The target is a DUF4189 domain-containing protein from Pseudomonadota.

Target sequence: MRESRYGAVAVYFTNGLWDSRKMFASVHGINSVQRARQMALQACNRKSGRTCKIYFDYGNQCASVVMGQSSQGLEGFPGLSTQRGQAALDAMQKCLAANAKGCEFVMQEECSLPIY

Starting antibody Fv, numbered sequentially along each chain: VH: QVQLQQSDAELVKPGASVKISCKASGYNLIFSQIHWVKQKPEQGLEWIGYIDFFDDVTKYNEKFKGKATLTADKSSSTAYMQLNSLTSEDSAVYFCKMSSHGYWGQGTTLTVSS VL: DIVMTQSQKFMSTSLGNRVSVTCKASQNVRNRVAWFQQKPGQSPKTLIYSASTRASGVPDRFTGSGSGTDFTLTINNVQSEDLAEYFCQQAYSVPLTFGGGTKLEIK

Predicted complex (target, then binder):
């Protein structure tokens, strides 16, 4: 019997004209998307001392996040894949394809793959 | 591909208010600022202010405080600029733009006429 | 407020030539300068940000240079589609301010 697993990523972010403050927290391997979101927010709020918001949630996949500076300003590039190792590649490839500067991981790959 | 779609041109009477919209597509705005710029015919560009989509923090050019009010609706990925107490000096094309140096919307022409 | 001055309001050139549009800030803005192109009847388009970084999709013939107070947009091998007005902008401090613009004409 397949059992779904979920993750969520929460963020606190402020931006000036040329500097920003950002803080990420994530959870993975949770059996409810609603609980994953709640746990990610709580972790982010504790870590930042601020009121965080959900960036995204995901199910039955691996996830990673790269950030870089594009012509649009600071951008996040979530990567997702059902294959381990491929979410991190997806995230970095999106950042590079946008011609963003300083593409760096802000969330290393984490997996919330189903349990059989 | 990011696109900023602004609301249609407006023709309004002096003393009225108008609300111009700027809707983003193809982009998550959680880290974004939407900036607003005024351009009168045969004149340069004037920065009005920005709104930060994460926390609704705004910054205004002092010239536009009391004239412009910037808001955001995160659920629809739409920024708004309300212009109050309109006069003929407010007749211009108004642009939204992604960050200080990002993509520009197509512009919204405002005509204030008796 | 930081004043951005584009001393040349009009410039005229021929196809294939190199032109330079200059912009001077009234105080140090580090590299927080962008350049925009506005063709007749269109909205502006971002060409350069952070003084010298080309925006995605902008041809290599457009280059930006400078730091501090003196900034230059250089257009190499000018093409007919480069007929436009060019604006600099500082994004170092609020309020953000634009130069007065330089209209490029192609003979």
């Amino acid at each position: 019997m397949r059992e779904s697993r979920y993750g969520a990523v929460a963020v606190y972010f402020t931006n000036g004209l040329w500097d920003s403050r950002k803080m990420f927290a994530s959870v993975h391997g949770i059996n409810s998307v609603q609980r994953a979101r709640q746990m990610a927010l709580q972790a982010c709020n504790r870590k930042s001392g601020r009121t965080c918001k959900i960036y995204f949630d995901y199910g039955n996949q691996c996830a990673s996040v790269v950030m870089g500076q594009s012509s649009q300003g600071l951008e996040g590039f979530p990567g997702l894949s059902t294959q381990r190792g491929q979410a991190a590649l997806d995230a970095m490839q999106k950042c590079l394809a946008a011609n963003a500067k300083g593409c760096e991981f802000v969330m290393q790959e984490e997996c919330s793959l189903p349990i059989y | 591909q990011v696109q900023l779609q602004q609301s249609d041109a407006e023709l309004v009477k002096p003393g009225a208010s108008v609300k111009i919209s700027c809707k983003a597509s193809g982009y998550n705005l959680i880290f974004s600022q939407i900036h607003w710029v005024k351009q009168k015919p045969e004149q340069g560009l004037e920065w009005i202010g920005y709104i930060d989509f994460f926390d609704d923090v705004t910054k205004y050019n002092e010239k536009f405080k009391g004239k412009a009010t910037l808001t955001a609706d995160k659920s629809s990925s739409t920024a708004y600029m309300q212009l109050n107490s309109l006069t003929s000096e407010d007749s211009a094309v108004y642009f939204c733009k992604m960050s200080s140096h990002g993509y520009w919307g197509q512009g919204t022409t405002l005509t204030v006429s008796s | 407020d930081i004043v951005m001055t584009q001393s040349q309001k009009f410039m005229s050139t021929s196809l294939g030539n190199r032109v330079s549009v200059t912009c001077k800030a009234s105080q140090n803005v580090r590299n927080r300068v962008a350049w925009f192109q506005q063709k007749p009847g269109q909205s502006p388009k971002t060409l350069i940000y952070s003084a010298s970084t080309r925006a995605s999709g902008v041809p290599d013939r457009f280059t930006g240079s400078g730091s501090g107070t003196d900034f230059t947009l250089t257009i190499n091998n000018v093409q007919s589609e480069d007929l436009a007005e060019y604006f600099c902008q500082q994004a170092y401090s609020v309020p953000l301010t634009f130069g007065g613009g330089t209209k490029l004409e192609i003979k």

All structures and binding outcomes here are computational predictions, not experimental measurements.

## Variant 1

Q: How does VH Q33A+D52R, in CDR-H1 and CDR-H2, compare with the starting design?

A: It scores far below the start, which remains the incumbent. VH Gln33 packed against target Asn15, and VH Asp52 grazed it. The variant has no reliable pose, so lost packing and crowding by arginine are only possible explanations.

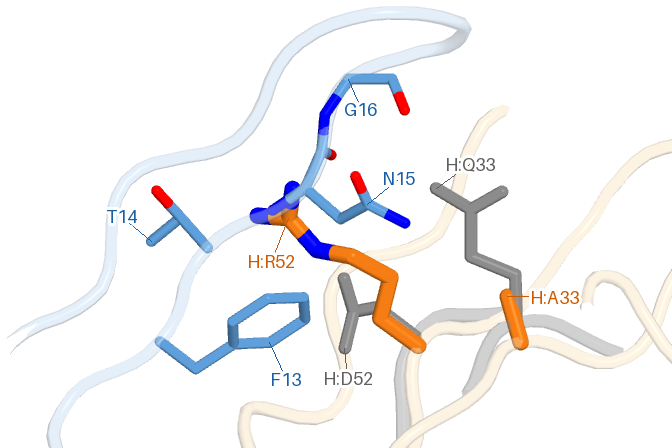
VH Q33A+D52R overlaid on the earlier pose near target Phe13 to Gly16, with old side chains gray, new ones orange and target residues blue. Each close-up shows one of several predicted models, with close polar atoms joined by dashes; the text goes by what most predictions agree on, which may be fewer bonds.

## Variant 2

Q: What does VH Y103T (CDR-H3) + VL T53N (CDR-L2) do?

A: It is predicted to bind more tightly and becomes the incumbent. VH Thr103 keeps the backbone hydrogen bond to target Gln72 and replaces ring packing with a hydroxyl hydrogen bond, a natural match for an amide. VL Asn53 packs against target Lys101, which threonine only brushed. Either mutation could account for the gain.

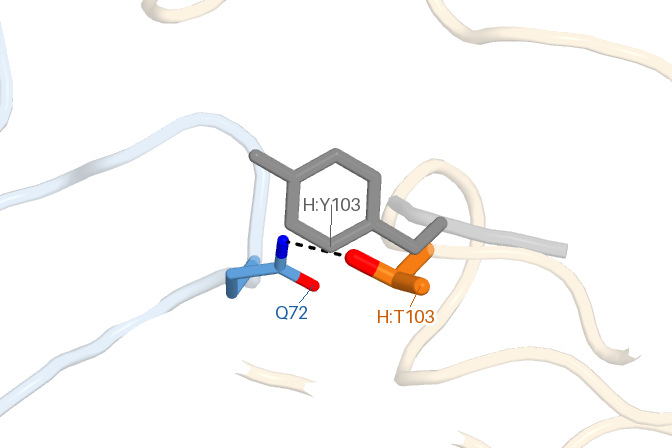
VH Y103T beside target Gln72.

## Variant 3

Q: What comes of VH H101S in CDR-H3?

A: The calculation favors it, and it is carried forward. Histidine rested against target Ser71, whereas serine hydrogen-bonds to that residue's backbone. A small side chain may fit this loop better. Nearby, VH Ser99 trades its hydrogen bond to the target Gln72 backbone for packing.

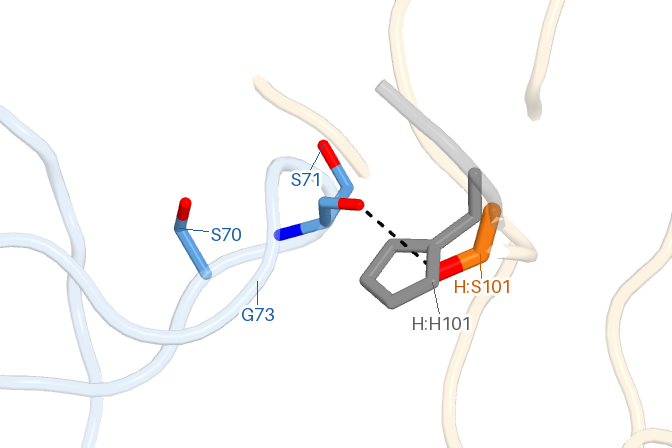
VH H101S with target Ser70, Ser71 and Gly73.

## Variant 4

Q: How does VH V57K in CDR-H2 fare?

A: It is predicted to bind much more weakly and is dropped. Neither valine nor lysine holds a steady target contact, yet the pose shifts: VH Val2, Ile30 and Phe31 lose their packing on target Gln72, Tyr55 and Phe24, respectively. The contacts do not explain the shift.

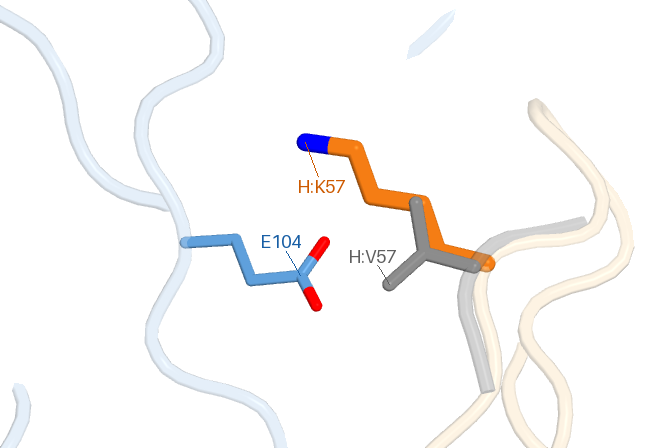
VH V57K near target Glu104, with the old binder overlaid on the new pose.

## Variant 5

Q: What happens with VH D52N+S99G+S100T, spanning CDR-H2 and CDR-H3?

A: It scores above the incumbent and replaces it. VH Asp52 only grazed target Asn15, but Asn52 hydrogen-bonds to its backbone, perhaps because an amide can donate where a carboxylate cannot. VH Gly99 gives up most contact with target Gln72, while VH Thr100 just reaches target Leu17.

VH Tyr27 and VL Tyr49 gain hydrogen bonds to the backbone of target Leu74 and Gln69, respectively. VH Ser101 loses its bond, and VH Phe31 leaves target Val11 and Phe24. No single mutation can be credited.

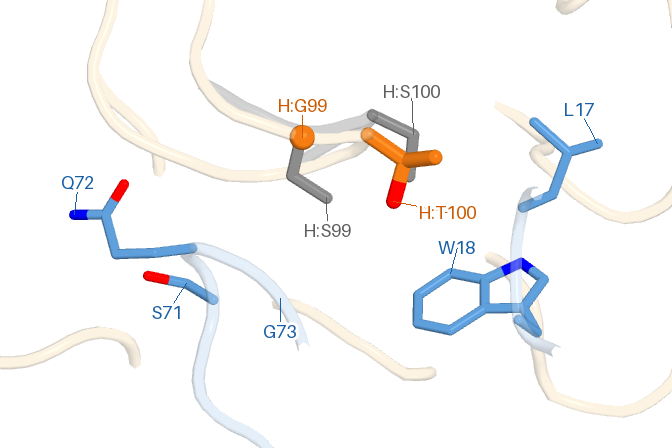
VH S99G+S100T with target Leu17, Trp18, Ser71, Gln72 and Gly73.

## Variant 6

Q: What about VH V57K (CDR-H2) + VL Y92D (CDR-L3)?

A: It scores about level with the incumbent, which stays. VH Lys57 now brushes target Thr14, Asn15 and Gly16. VL Asp92, like tyrosine, only skims target Leu17 and Trp18. The earlier penalty for V57K may depend on its surroundings, or Y92D may offset it.

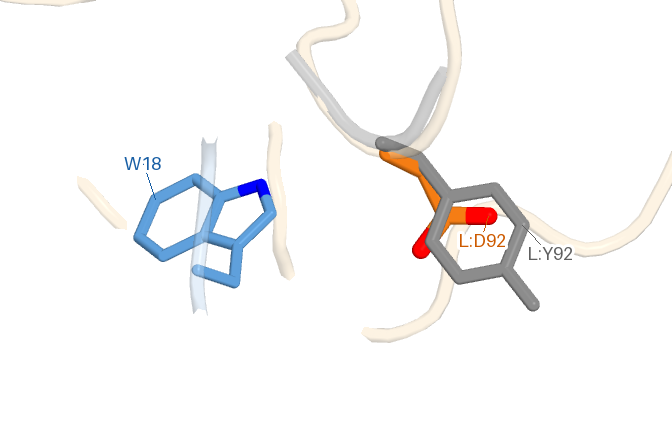
VL Y92D beside target Trp18.

## Variant 7

Q: How does VH F31S (CDR-H1) + VL N53S+Y92E (CDR-L2 and CDR-L3) compare?

A: The calculation strongly disfavors it, and the incumbent stands. VH Phe31 packed against target Phe13, Tyr55, Met67 and Gly76. Serine keeps only Phe13 and adds a hydrogen bond to target Asn15. VH Ile30 moves onto this greasy patch, and VH Tyr27 loses its contacts. VL Ser53 loosens on target Lys101, while VL Glu92 merely brushes target Trp18. Losing the ring is a likely cause, though not isolated.

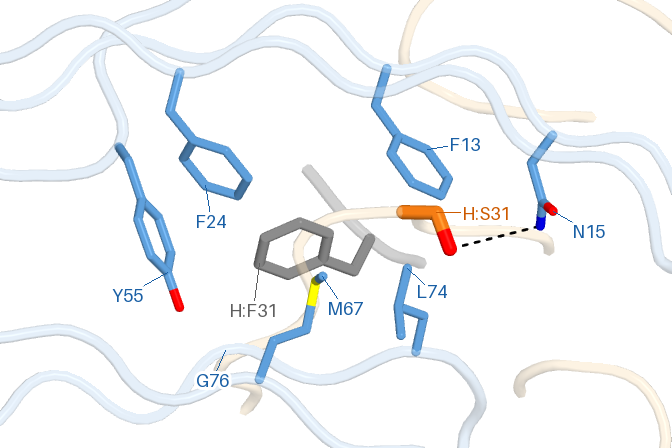
VH F31S with target Phe13, Asn15, Phe24, Tyr55, Met67, Leu74 and Gly76.

## Variant 8

Q: What follows from VH Y27W+G102A (CDR-H1 and CDR-H3) + VL N53Q (CDR-L2)?

A: Predicted binding is far weaker, so none is kept. VH Tyr27 packed against target Gln72 and Glu75 and bonded to the Leu74 backbone. VH Gly102 made a backbone-to-backbone hydrogen bond with target Ser71, and VL Asn53 lay against target Lys101. Every replacement is larger and might crowd its site, but no dependable pose shows this.

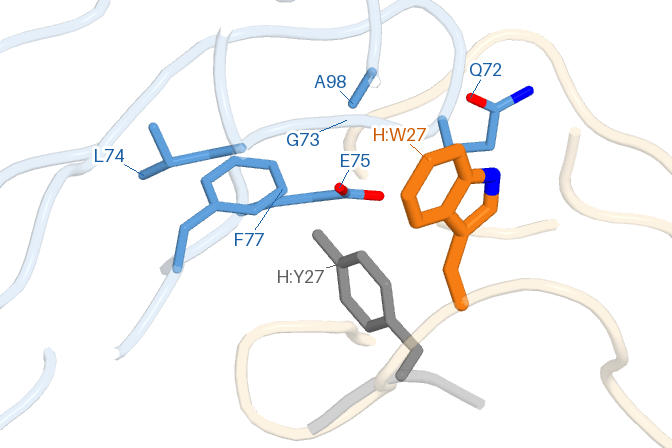
VH Y27W with target Gln72 to Glu75, Phe77 and Ala98.

## Variant 9

Q: What is the effect of VH G99L (CDR-H3) + VL A91G (CDR-L3)?

A: The pair scores far below the incumbent and is discarded. VH Gly99 lightly touched target Gln72, and VL Ala91 skimmed target Leu17 and Trp18. Leucine may be too bulky where serine and glycine fit, or the new glycine may loosen CDR-L3. The pose is too uncertain to decide.

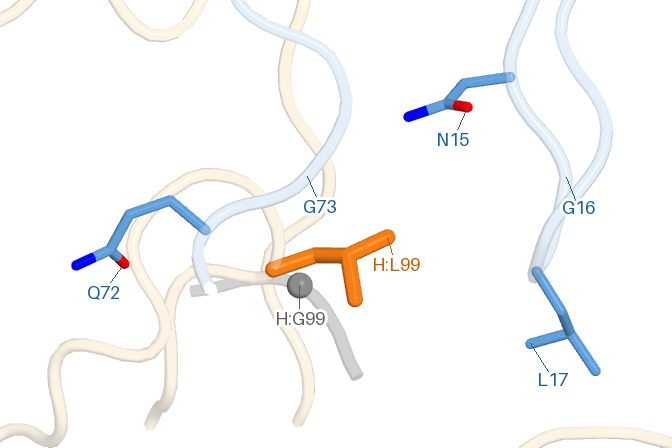
VH G99L overlaid on the earlier pose, with target Asn15, Gly16, Leu17, Gln72 and Gly73.

## Variant 10

Q: How does VH F54P+T103S (CDR-H2 and CDR-H3) + VL R54H (CDR-L2) fare?

A: It is predicted to bind more weakly, and the incumbent holds. VH Pro54 retains the backbone hydrogen bond to target Lys53 but loses phenylalanine's packing on target Tyr12, Phe13 and Lys53. VH Ser103 preserves the bonds to target Gln72, and VL His54 preserves the backbone bond to target Asn99. The missing ring is therefore the main suspect.

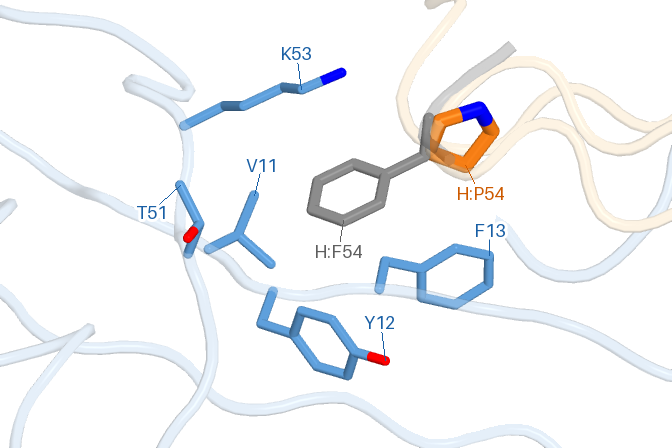
VH F54P with target Val11, Tyr12, Phe13, Thr51 and Lys53.

## Variant 11

Q: What does VH F54S+T103I, in CDR-H2 and CDR-H3, bring?

A: It is disfavored by the calculation and set aside. VH Ser54 touches target Phe13 and bonds to its backbone, but no longer packs on target Tyr12 or Lys53. VH Ile103 trades the hydroxyl bond to target Gln72 for packing, and VL Tyr49 loses its hydrogen bonds. Both variants lacking VH Phe54 suggest the ring matters, though neither tests it alone.

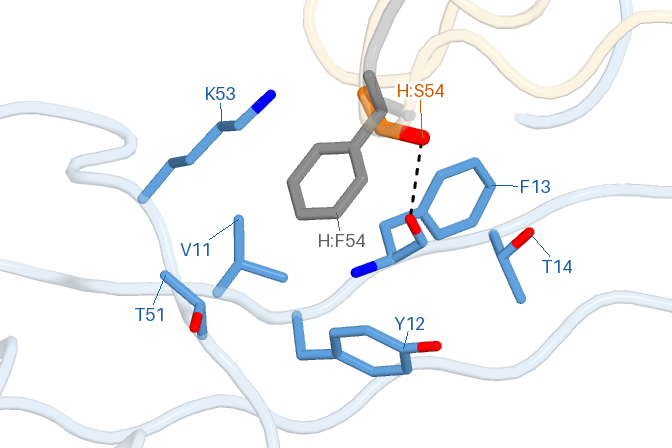
VH F54S with target Val11 to Thr14, Thr51 and Lys53.

## Variant 12

Q: What does VL R32N do in CDR-L1?

A: Predicted binding is about unchanged, and arginine stays. VL Arg32 lay against target Trp18, while the shorter asparagine makes no steady contact. Although arginine often pairs well with aromatic rings, this contact appears dispensable.

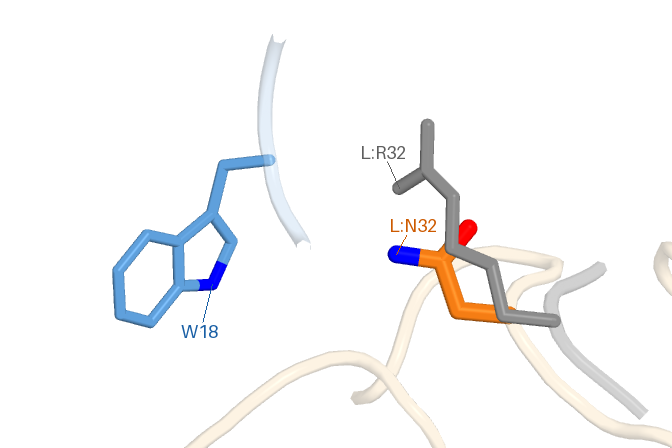
VL R32N beside target Trp18.

## Variant 13

Q: How does VH S101A in CDR-H3 compare?

A: The calculation has no clear preference, so the incumbent remains. Serine and alanine both just brush target Ser71. The serine's hydrogen bond had already vanished in variant 5, so small size may now matter more than the hydroxyl.

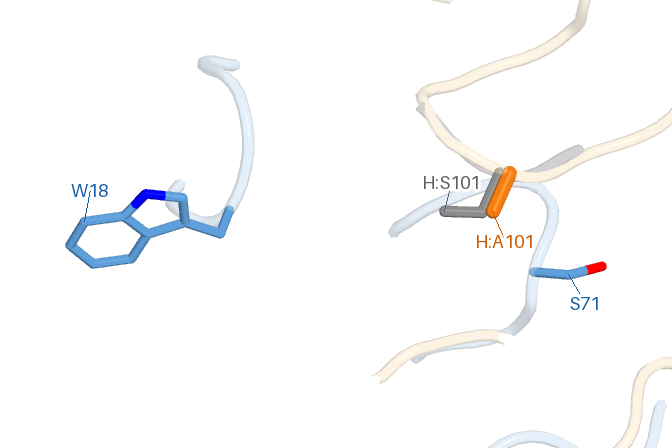
VH S101A with target Trp18 and Ser71.

## Variant 14

Q: What happens with VH I30A+G102R (CDR-H1 and CDR-H3) + VL Y49I (framework)?

A: It is strongly disfavored by the calculation and dropped. VH Ile30 packed on target Val11 and Tyr55, and VH Gly102 bonded to target Ser71. VL Tyr49 lay against target Ser70 and Ser71 and bonded to the backbone of Gln69 and Asn99, which isoleucine's side chain cannot do. Lost contacts or arginine's bulk could be responsible, but no trustworthy pose emerges.

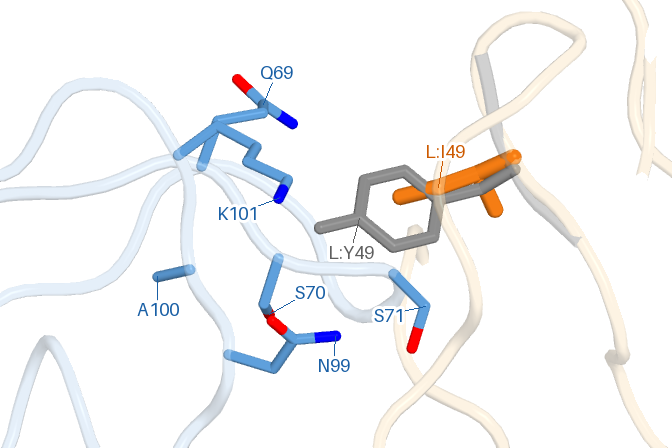
VL Y49I overlaid on the earlier pose, with target Gln69 to Ser71 and Asn99 to Lys101.

## Variant 15

Q: What comes of VH D55G+T103S, in CDR-H2 and CDR-H3?

A: It scores far below the incumbent and is not kept. VH Asp55 only grazed target Phe13 and Thr14, and glycine loses that touch. VH Ser103 maintains the bonds to target Gln72. Such small local changes explain little, although VH Tyr27 and VL Tyr49 lose their bonds to target Leu74 and Gln69, and VL Asn53 loosens on target Lys101. Glycine may alter the shape of CDR-H2.

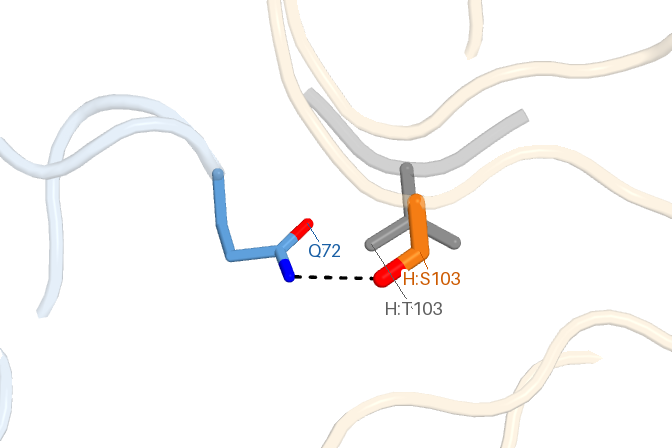
VH T103S beside target Gln72.

## Variant 16

Q: How does VH Y27P+S101H, in CDR-H1 and CDR-H3, fare?

A: Weaker binding is predicted, and the incumbent stays. VH Pro27 loses tyrosine's contacts with target Gln72, Leu74 and Glu75. VH His101 packs on target Ser71 again, but this reverses a favored mutation, so both changes may contribute. VL Tyr49 also loses its hydrogen bonds.

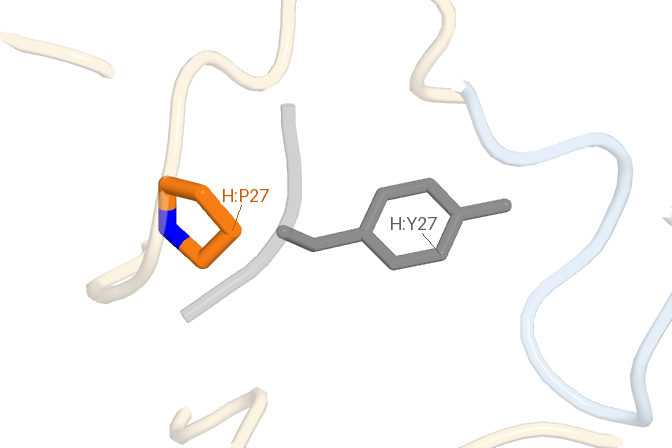
VH Y27P, with the old binder overlaid on the new pose and no target residue near enough to draw.

## The final design

Variant 5 is the overall best, carrying VH D52N+S99G+S100T+H101S+Y103T and VL T53N. It has a confidently modelled interface and is predicted to bind far more tightly than the start.

Final sequences: VH: QVQLQQSDAELVKPGASVKISCKASGYNLIFSQIHWVKQKPEQGLEWIGYINFFDDVTKYNEKFKGKATLTADKSSSTAYMQLNSLTSEDSAVYFCKMGTSGTWGQGTTLTVSS VL: DIVMTQSQKFMSTSLGNRVSVTCKASQNVRNRVAWFQQKPGQSPKTLIYSASNRASGVPDRFTGSGSGTDFTLTINNVQSEDLAEYFCQQAYSVPLTFGGGTKLEIK

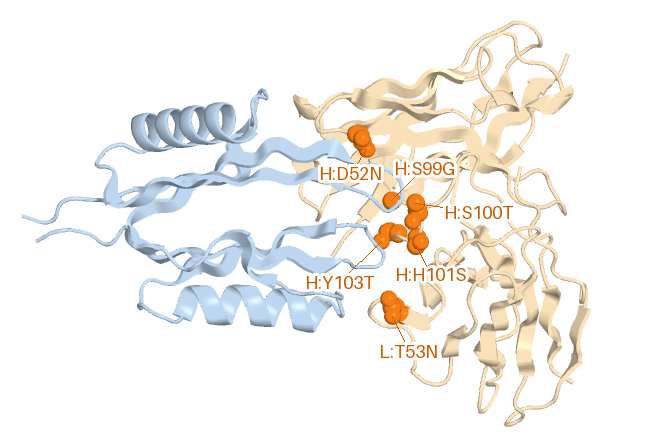
The final complex, with the target pale blue, the binder pale orange and side chains that differ from the start as orange spheres.

## What this target wants

The predictions favor hydrophobic side chains against the target's strands: VH Ile30 on Val11 and Tyr55, VH Phe31 on Phe13, Tyr55 and Met67, and VH Phe54 on Tyr12, Phe13 and Lys53.

Around target Gln69 to Glu75, they favor tyrosines that both pack and bond to backbone (VH Tyr27 and VL Tyr49), beside a compact CDR-H3 with Gly99, a small residue at 101, Gly102 and Thr103. Neutral amides accompany gains at VH 52, facing target Asn15, and VL 53, facing target Lys101. VL Arg32 appears optional.

The calculations argue against removing those aromatic rings, adding bulk at VH 99, 101 or 102, or replacing VH Asp55 with glycine. Most of these preferences come from combined mutations, so each position's share remains uncertain.